# Substitutions in a minibinder against prefoldin subunit alpha 2

The target was prefoldin subunit alpha 2 from Methanocaldococcus jannaschii.

Target sequence: MVNEVIDINEAVRAYIAQIEGLRAEIGRLDATIATLRQSLATLKSLKTLGEGKTVLVPVGSIAQVEMKVEKMDKVVVSVGQNISAELEYEEALKYIEDEIKKLLTFRLVLEQAIAELYAKIEDLIAEAQQTSEEEKAEEEENEEKAE

Starting binder sequence: SSSDEEVTFVTEDGEEFTITIDNMPEVLEAMRKDLKKILKRRGGDASDLEAADEFFSLLISVSPYAEFPSVLLAFYDLGVKNPAFLKKFRELLQ

Folding the sequences together gives this model.
Amino acid sequence: MVNEVIDINEAVRAYIAQIEGLRAEIGRLDATIATLRQSLATLKSLKTLGEGKTVLVPVGSIAQVEMKVEKMDKVVVSVGQNISAELEYEEALKYIEDEIKKLLTFRLVLEQAIAELYAKIEDLIAEAQQTSEEEKAEEEENEEKAE
Amino acid sequence: SSSDEEVTFVTEDGEEFTITIDNMPEVLEAMRKDLKKILKRRGGDASDLEAADEFFSLLISVSPYAEFPSVLLAFYDLGVKNPAFLKKFRELLQ
Repeated sequence: MVNEVIDINEAVRAYIAQIEGLRAEIGRLDATIATLRQSLATLKSLKTLGEGKTVLVPVGSIAQVEMKVEKMDKVVVSVGQNISAELEYEEALKYIEDEIKKLLTFRLVLEQAIAELYAKIEDLIAEAQQTSEEEKAEEEENEEKAE
Repeated sequence: SSSDEEVTFVTEDGEEFTITIDNMPEVLEAMRKDLKKILKRRGGDASDLEAADEFFSLLISVSPYAEFPSVLLAFYDLGVKNPAFLKKFRELLQ
């Protein structure tokens, strides 16, 4: 009886901790998605408005350098494991767009996992309430019979 | 930023993996294979096995962008304890 209540509270705490972990991962995904979307916007802007012109290129967070944008027929893209690939401009856009789609899909998976964990918590609470009500009913019956 | 916390996955056969950024794709493959073995042993049909494949293929494809070793264990555990979650995932891919 006491051990069962402690076990339920521990299970609920574990589910809540998992939910908080999933929320933290969503936050990291949102930051990554925003960075990839900014990369797309920057590549498009450099291709259409900056090709052949001088633009300001950020160096870290506090400095900028003027650079002339030459032809942007090719773009070097990081493809994982410290490997980069030289892609045609349009292929680079497609690659980044596809990566964003994968991350958005994973974001939906994380949201669904959170919803599932909340449903598990609701089930545990309802089970605990039903068990407590049944035990009170049994105690009242036993007290009446003992009289 | 990555955590110093060690996260370990153990298969049904007892094979152990310490999950790192470098081996995360290998661990995800091991999780996929182990989950499919469990589902098949419990009488899971082709739809259950396909759902597991699709889910872990997505996780493998996004693993370079994410630092979520402890979340991987949660997903594996959800797949083992509630295979219906994996089928809901397939609906999200639609």

All structures and outcomes here were computed rather than measured, so real binding may differ.

## Helices 2 to 4 and the central loop

Here's what Leu58Asp, Ala74Asn and Lys88Tyr did in the first trial: they lowered predicted affinity. Binder Leu58 had rested on target Thr105 and Phe106, and Lys88 had formed a salt bridge with target Glu116. The variant could not be placed reliably, so the cost of putting a charge against Phe106 or removing that bridge could only be inferred. The starting design remained the parent.

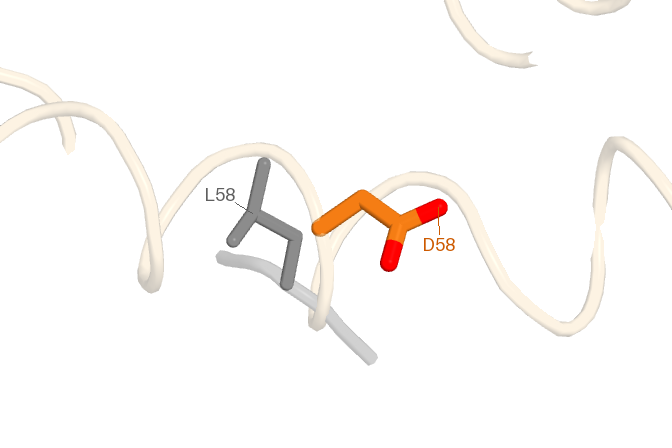
Leu58Asp, with the old binder laid onto the new pose, the old side chain gray and the new orange; target residues, blue in close-ups, are too distant to appear. These views use one predicted model apiece and draw its polar contacts as dashes; the discussion ignores those that don't recur across predictions.

Provided Phe68Ser, Ala74Ile and Phe85Leu were present, the binder's hold was predicted to tighten greatly. Ile74 packed against target Gln18 and Leu22, where alanine had only grazed Gln18. Loop residue 68 exchanged packing on target Glu25 and Phe106 for a backbone hydrogen bond to Glu25, and residue 85 moved from target Gln112 and Ala113 to Glu116. Fuller packing and a less crowded loop may both have helped. All three were carried forward.

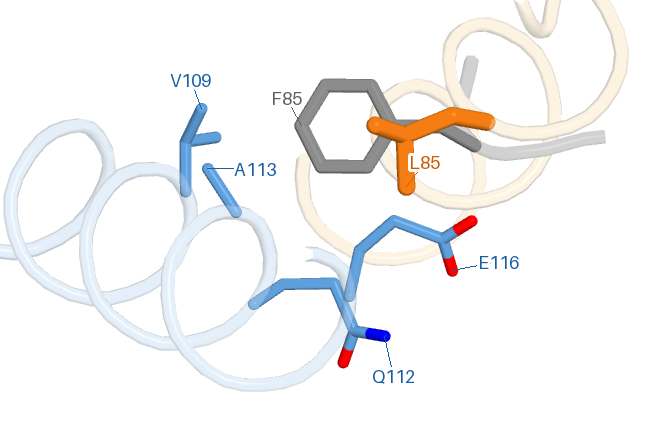
Phe85Leu beside target Val109, Gln112, Ala113 and Glu116.

Tyr65Val, Ile74Thr and Leu93Gln were expected to weaken binding and were dropped. Tyr65 had lain against target Thr32, Glu99 and Leu103 and hydrogen bonded to Glu99, whereas the short valine met Phe106 in a shifted pose. Thr74 left target Gln18 and Leu22 for Glu25. A new hydrogen bond from Gln93 to target Thr105 apparently did not compensate.

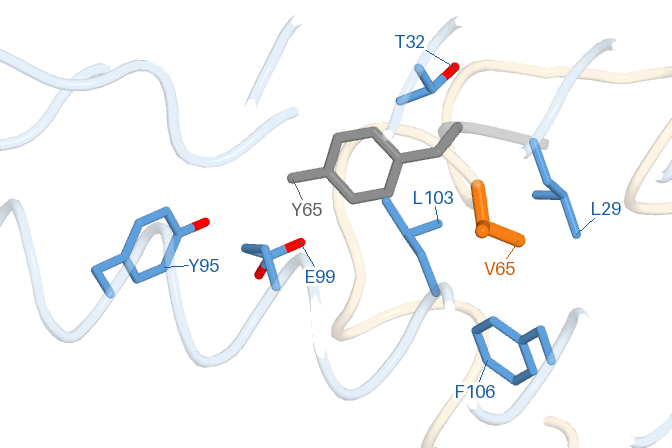
Tyr65Val with target Thr32, Glu99, Leu103 and Phe106.

When introduced into the parent, Phe55Trp, Val62Leu and Ala66Tyr had little effect on predicted binding. Trp55 added target Phe106 to its Val109 contact, Leu62 kept valine's partners, and Tyr66 hardly reached the target. The extra bulk seemed to offer little and was not kept.

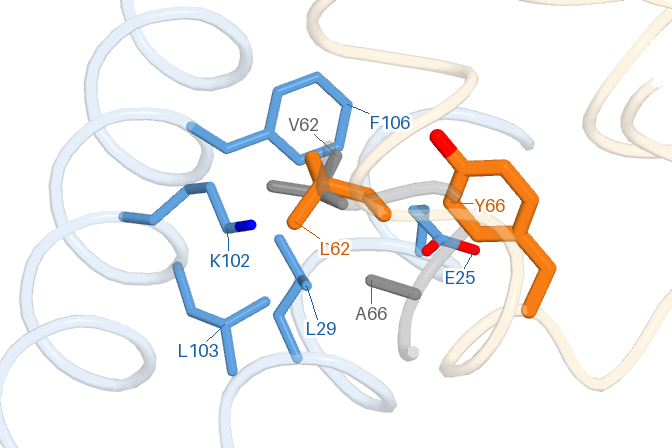
Val62Leu and Ala66Tyr near target Glu25, Lys102, Leu103 and Phe106.

What Tyr65Phe and Ile74Ala did was lower predicted affinity, so the parent stayed. Lacking the hydroxyl, Phe65 lost the hydrogen bond to target Glu99, while Ala74 offered less surface to target Gln18 and Leu22. The pose shifted, pulling binder Leu58 and Leu59 off target Phe106. Either substitution could have been responsible.

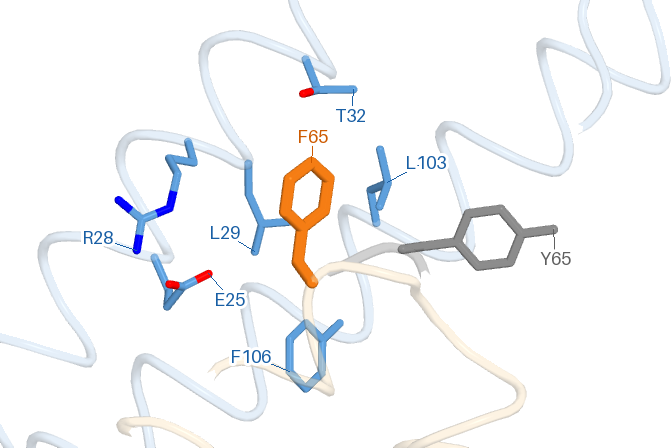
Tyr65Phe near target Arg28, Leu29, Thr32 and Leu103, with the old binder laid onto the new pose.

With Met31Leu, Glu67Ile and Val71Ser present, the modelled hold loosened, and none was kept. Residue 31 made no lasting target contact in either form, and Ile67 only brushed target Phe106, where glutamate had packed. Ser71 hydrogen bonded to target Glu25 but gave up valine's contact with Leu22. Binder Tyr65 also lost its bond to target Glu99, which may have contributed.

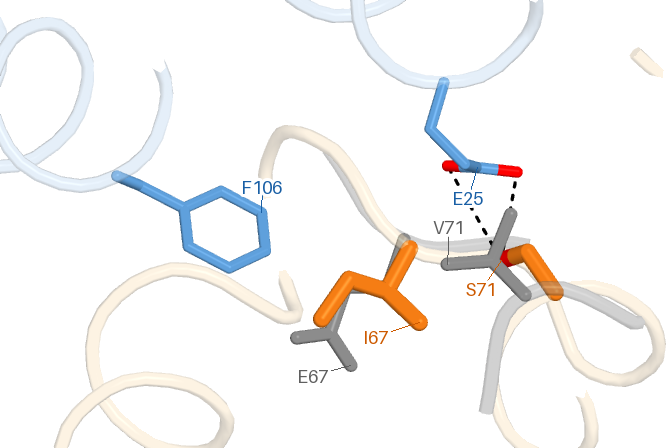
Val71Ser and Glu67Ile near target Glu25 and Phe106, with the old binder laid onto the new pose.

## Around target Leu22, Phe106 and Val109

Ala66His and Phe89Ser were expected to weaken binding slightly and were set aside. In helix 4, Phe89 had covered target Val109, Gln112 and Ala113, while serine reached only Val109. His66 gained a hydrogen bond to target Glu25 and packing on Phe106, perhaps offsetting part of that loss.

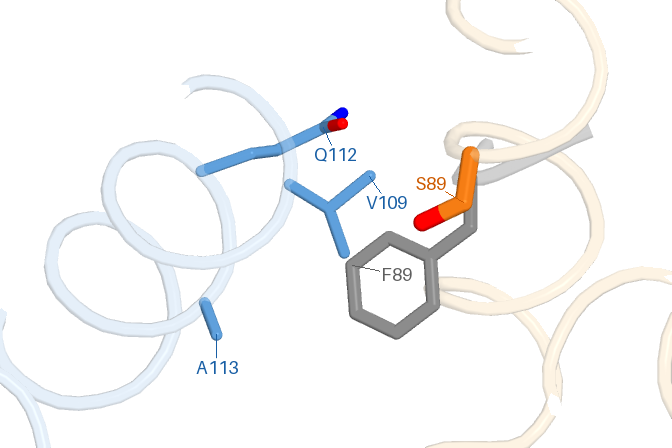
Phe89Ser opposite target Val109, Gln112 and Ala113.

When introduced into helix 3, Val71His and Phe75Trp left predicted binding about the same. Trp75 covered the same hydrophobic target patch as phenylalanine: Leu22, Phe106, Val109, Leu110 and Ala113. His71 traded target Leu22 for a hydrogen bond to the backbone of Gly21. The parent was retained.

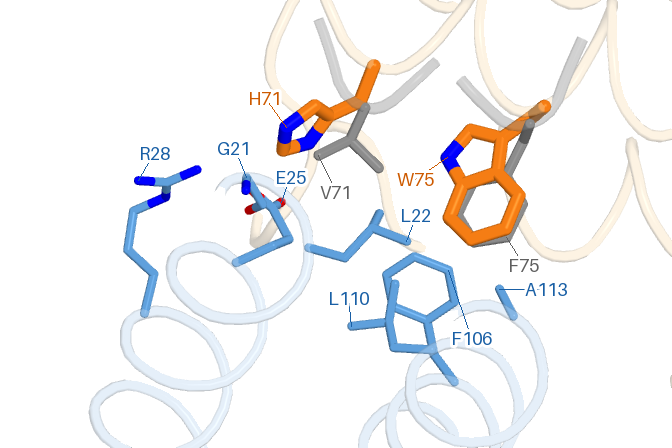
Phe75Trp and Val71His with target Gly21, Leu22, Glu25, Phe106 and Leu110.

Here's what Leu58Trp and Ile74Trp did: they raised predicted affinity. Trp58 spread across target Thr105, Phe106 and Val109, where the parent's leucine met only Phe106. Trp74 left target Leu22, hydrogen bonded to Gln18 and reached Ala113 and Leu117. The broad rings plausibly buried more surface, and both entered the parent.

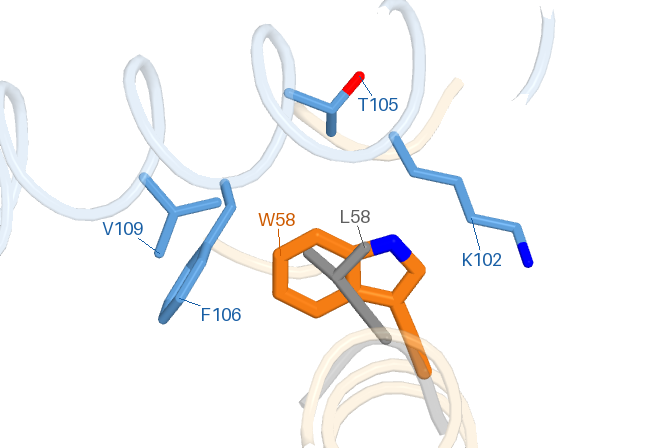
Leu58Trp beside target Lys102, Thr105, Phe106 and Val109.

Once Trp58Asn, Val71Gly and Leu92Ser were present, the hold was predicted to loosen sharply, and the variant was discarded. These substitutions removed hydrophobic side chains that had covered target Leu22, Thr105, Phe106, Val109 and Gln112. Lost packing was the likely cause, though no trustworthy pose emerged to confirm it.

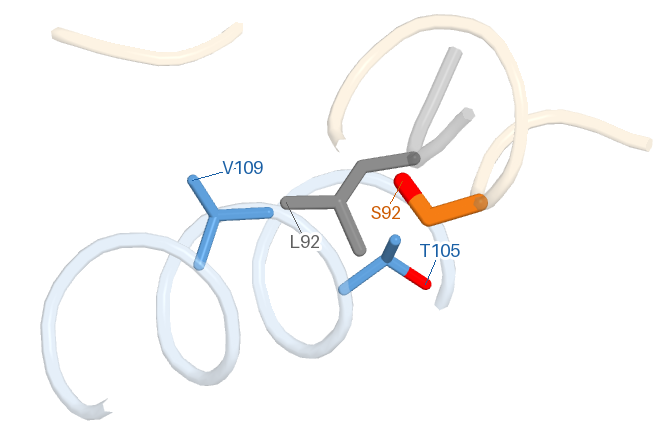
Leu92Ser near target Thr105 and Val109, with the old binder laid onto the new pose.

Phe75Ile and Leu92His were expected to weaken binding greatly and were not kept. Ile75 touched target Phe106 and Val109 but no longer Leu110, and His92 moved from target Val109 and Gln112 to Thr105 and Leu108. A smaller side chain at 75, a more polar one at 92, or both may have suited this largely hydrophobic face poorly.

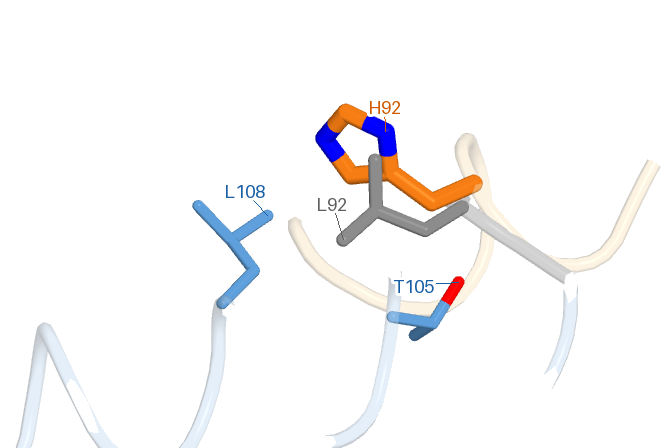
Leu92His near target Thr105 and Leu108, with the old binder laid onto the new pose.

## The loop facing target Glu25 and Arg28

When introduced into the loop, Glu67Asn and Ser68Trp impaired predicted binding, leaving the parent in place. Glu67 had made a salt bridge with target Arg28 and a backbone hydrogen bond to Glu25, and Asn67 kept neither. Trp68 lay against target Glu25, Arg28, Leu29 and Phe106, but binder Val62, Tyr65 and Val71 each lost packing, suggesting that its bulk disturbed them.

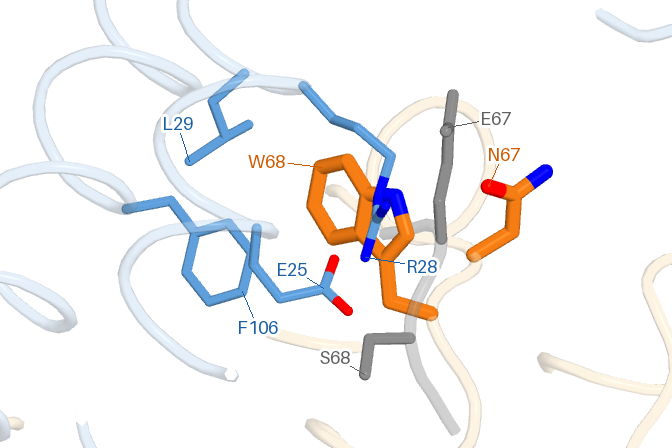
Ser68Trp and Glu67Asn with target Glu25, Arg28, Leu29 and Phe106.

What Glu67Asp, Ser68Arg and Phe89Leu did was lower predicted affinity by a large margin. Asp67 kept the salt bridge to target Arg28 but sat near the negative Glu25, while Arg68 brought its positive charge up to Arg28. Leu89 lost target Ala113. Repulsion between like charges plausibly added to the thinner packing, and all three were dropped.

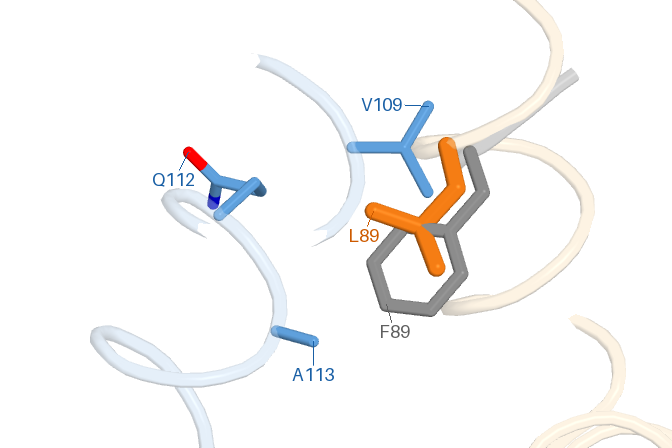
Phe89Leu opposite target Val109, Gln112 and Ala113.

## The helical faces and their polar edges

With Val71Leu and Trp74Glu present, the modelled hold stayed about level, and the parent stood. Leu71 moved from target Leu22 to Glu25 and Phe106, while Glu74 made only glancing contact. Binder Phe75 gained target Phe106 and binder Asn82 bonded to target Glu116, possibly compensating. A large ring at 74 thus appeared dispensable here.

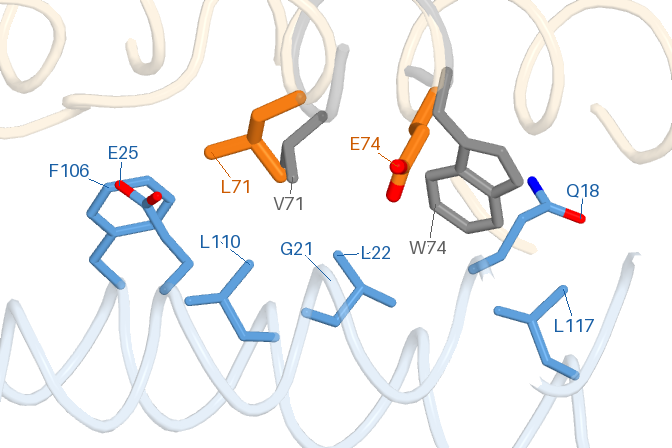
Val71Leu and Trp74Glu with target Gln18, Leu22, Glu25, Phe106 and Leu117.

Trp58Phe, Trp74Ile and Leu93Ile were expected to improve binding and were carried forward. Phe58 kept target Thr105 and Phe106, Ile74 settled on Gln18 and Leu22, and Ile93 packed against Thr105, which leucine had only skimmed. Binder Leu59 and Phe75 regained target Phe106, so trimming the tryptophans may have let neighbouring side chains seat better.

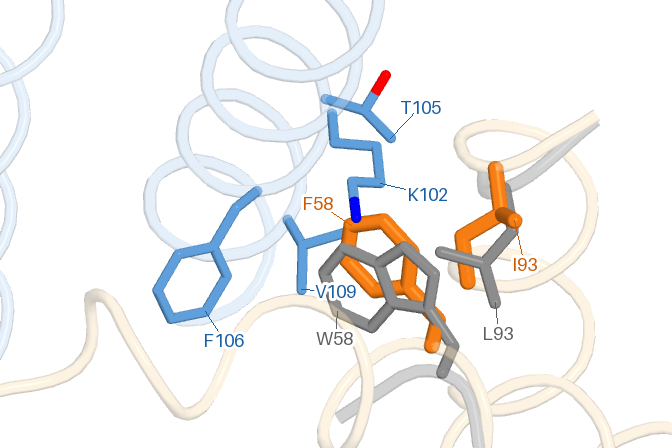
Trp58Phe and Leu93Ile beside target Lys102, Thr105, Phe106 and Val109.

When introduced together, Tyr65Glu, Glu67Asn and Ile93Tyr impaired predicted binding and were rejected. Glu65 lost the tyrosine's contacts, perhaps partly through repulsion by target Glu99. Asn67 kept its backbone bond to target Glu25 but lost Arg28, and Tyr93 only brushed target Thr105 and Val109.

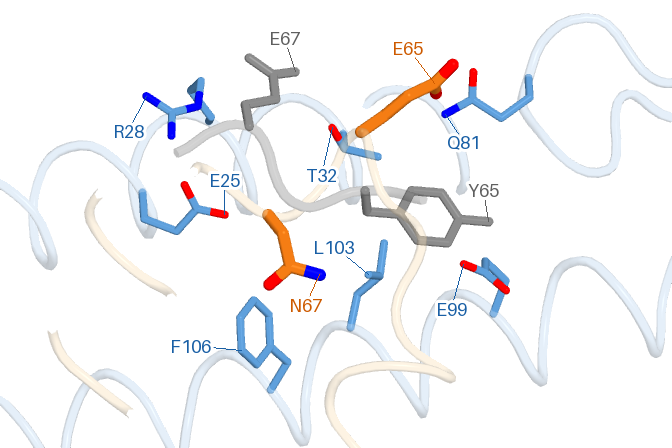
Tyr65Glu and Glu67Asn with target Glu25, Arg28, Thr32, Gln81 and Glu99.

Here's what Tyr65Met and Ser68Tyr did: they lowered predicted affinity. Met65 packed on target Leu36 and Leu103 but had no hydroxyl to offer Glu99. Tyr68 added packing on target Glu25 and Phe106, yet binder Glu67 lost its hold on target Glu25 and Arg28, again suggesting a crowded loop. Neither was kept.

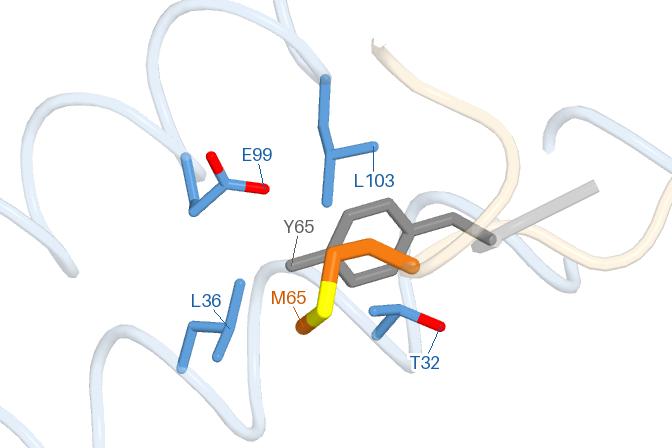
Tyr65Met with target Thr32, Leu36, Glu99 and Leu103.

Provided Ser61Tyr and Lys88His were present, the hold was predicted to stay much the same. Tyr61 leaned on target Lys102 and His88 hydrogen bonded to target Gln112, where the old side chains had scarcely reached. Such polar partners are also well served by water, which might explain the lack of gain. The parent was unchanged.

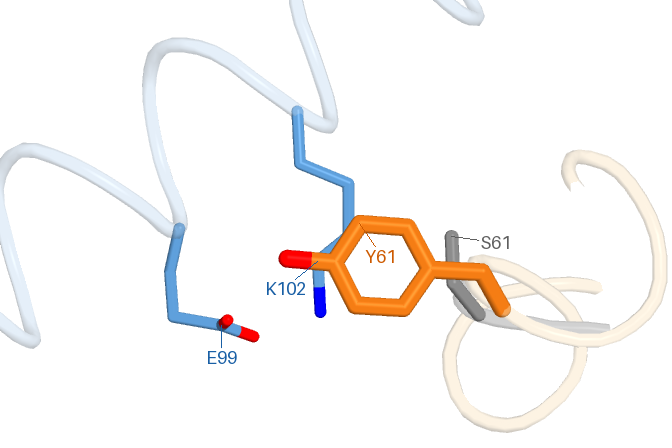
Ser61Tyr near target Glu99 and Lys102.

Asp53Ser and Glu67Gln were expected to leave binding roughly as it was, and were not adopted. Residue 53 had no stable target contact either way. Gln67 lost the salt bridge but still packed on target Arg28 and kept the backbone bond to Glu25, suggesting that length mattered more than charge here.

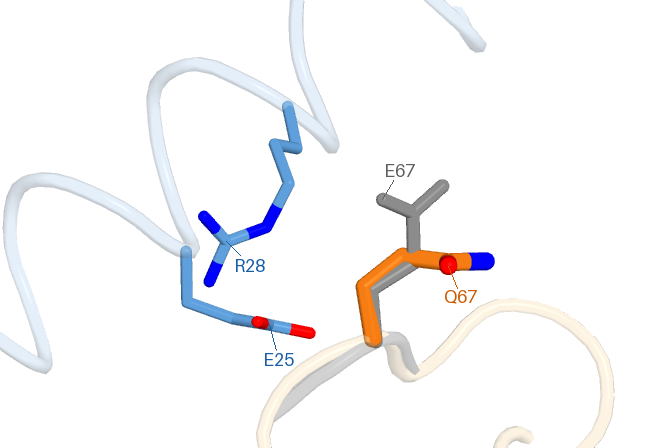
Glu67Gln beside target Glu25 and Arg28.

## The whole interface

The best design overall carried Leu58Phe, Phe68Ser, Ala74Ile, Phe85Leu and Leu93Ile. It was predicted to bind far better than the start, with a confidently modelled interface.

Final binder sequence: SSSDEEVTFVTEDGEEFTITIDNMPEVLEAMRKDLKKILKRRGGDASDLEAADEFFSFLISVSPYAESPSVLLIFYDLGVKNPALLKKFRELIQ

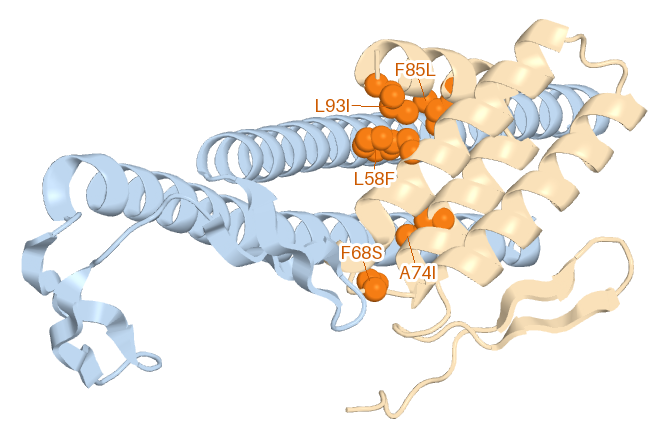
The final complex, with the target pale blue, the binder pale orange and side chains that differ from the start as orange spheres.

The predictions favored hydrophobic cover over target Thr105, Phe106, Val109 and Leu110. That meant aromatics at binder positions 58, 75 and 89, supported by Phe55 and aliphatic side chains at 59, 62, 92 and 93. Binder Val71 and Ile74 covered target Leu22, although both positions tolerated some variation. At the polar edge, the predictions favored tyrosine at 65 to reach target Glu99, glutamate or glutamine at 67 along target Arg28, and a small serine at 68 beside target Glu25.

They disfavored small polar residues at binder position 58, polar ones at 92, bulk at 68, losing the ring at 75 or 89, replacing Tyr65, and crowding like charges against target Glu25 or Arg28. Because every trial combined substitutions, each of these preferences remained an inference.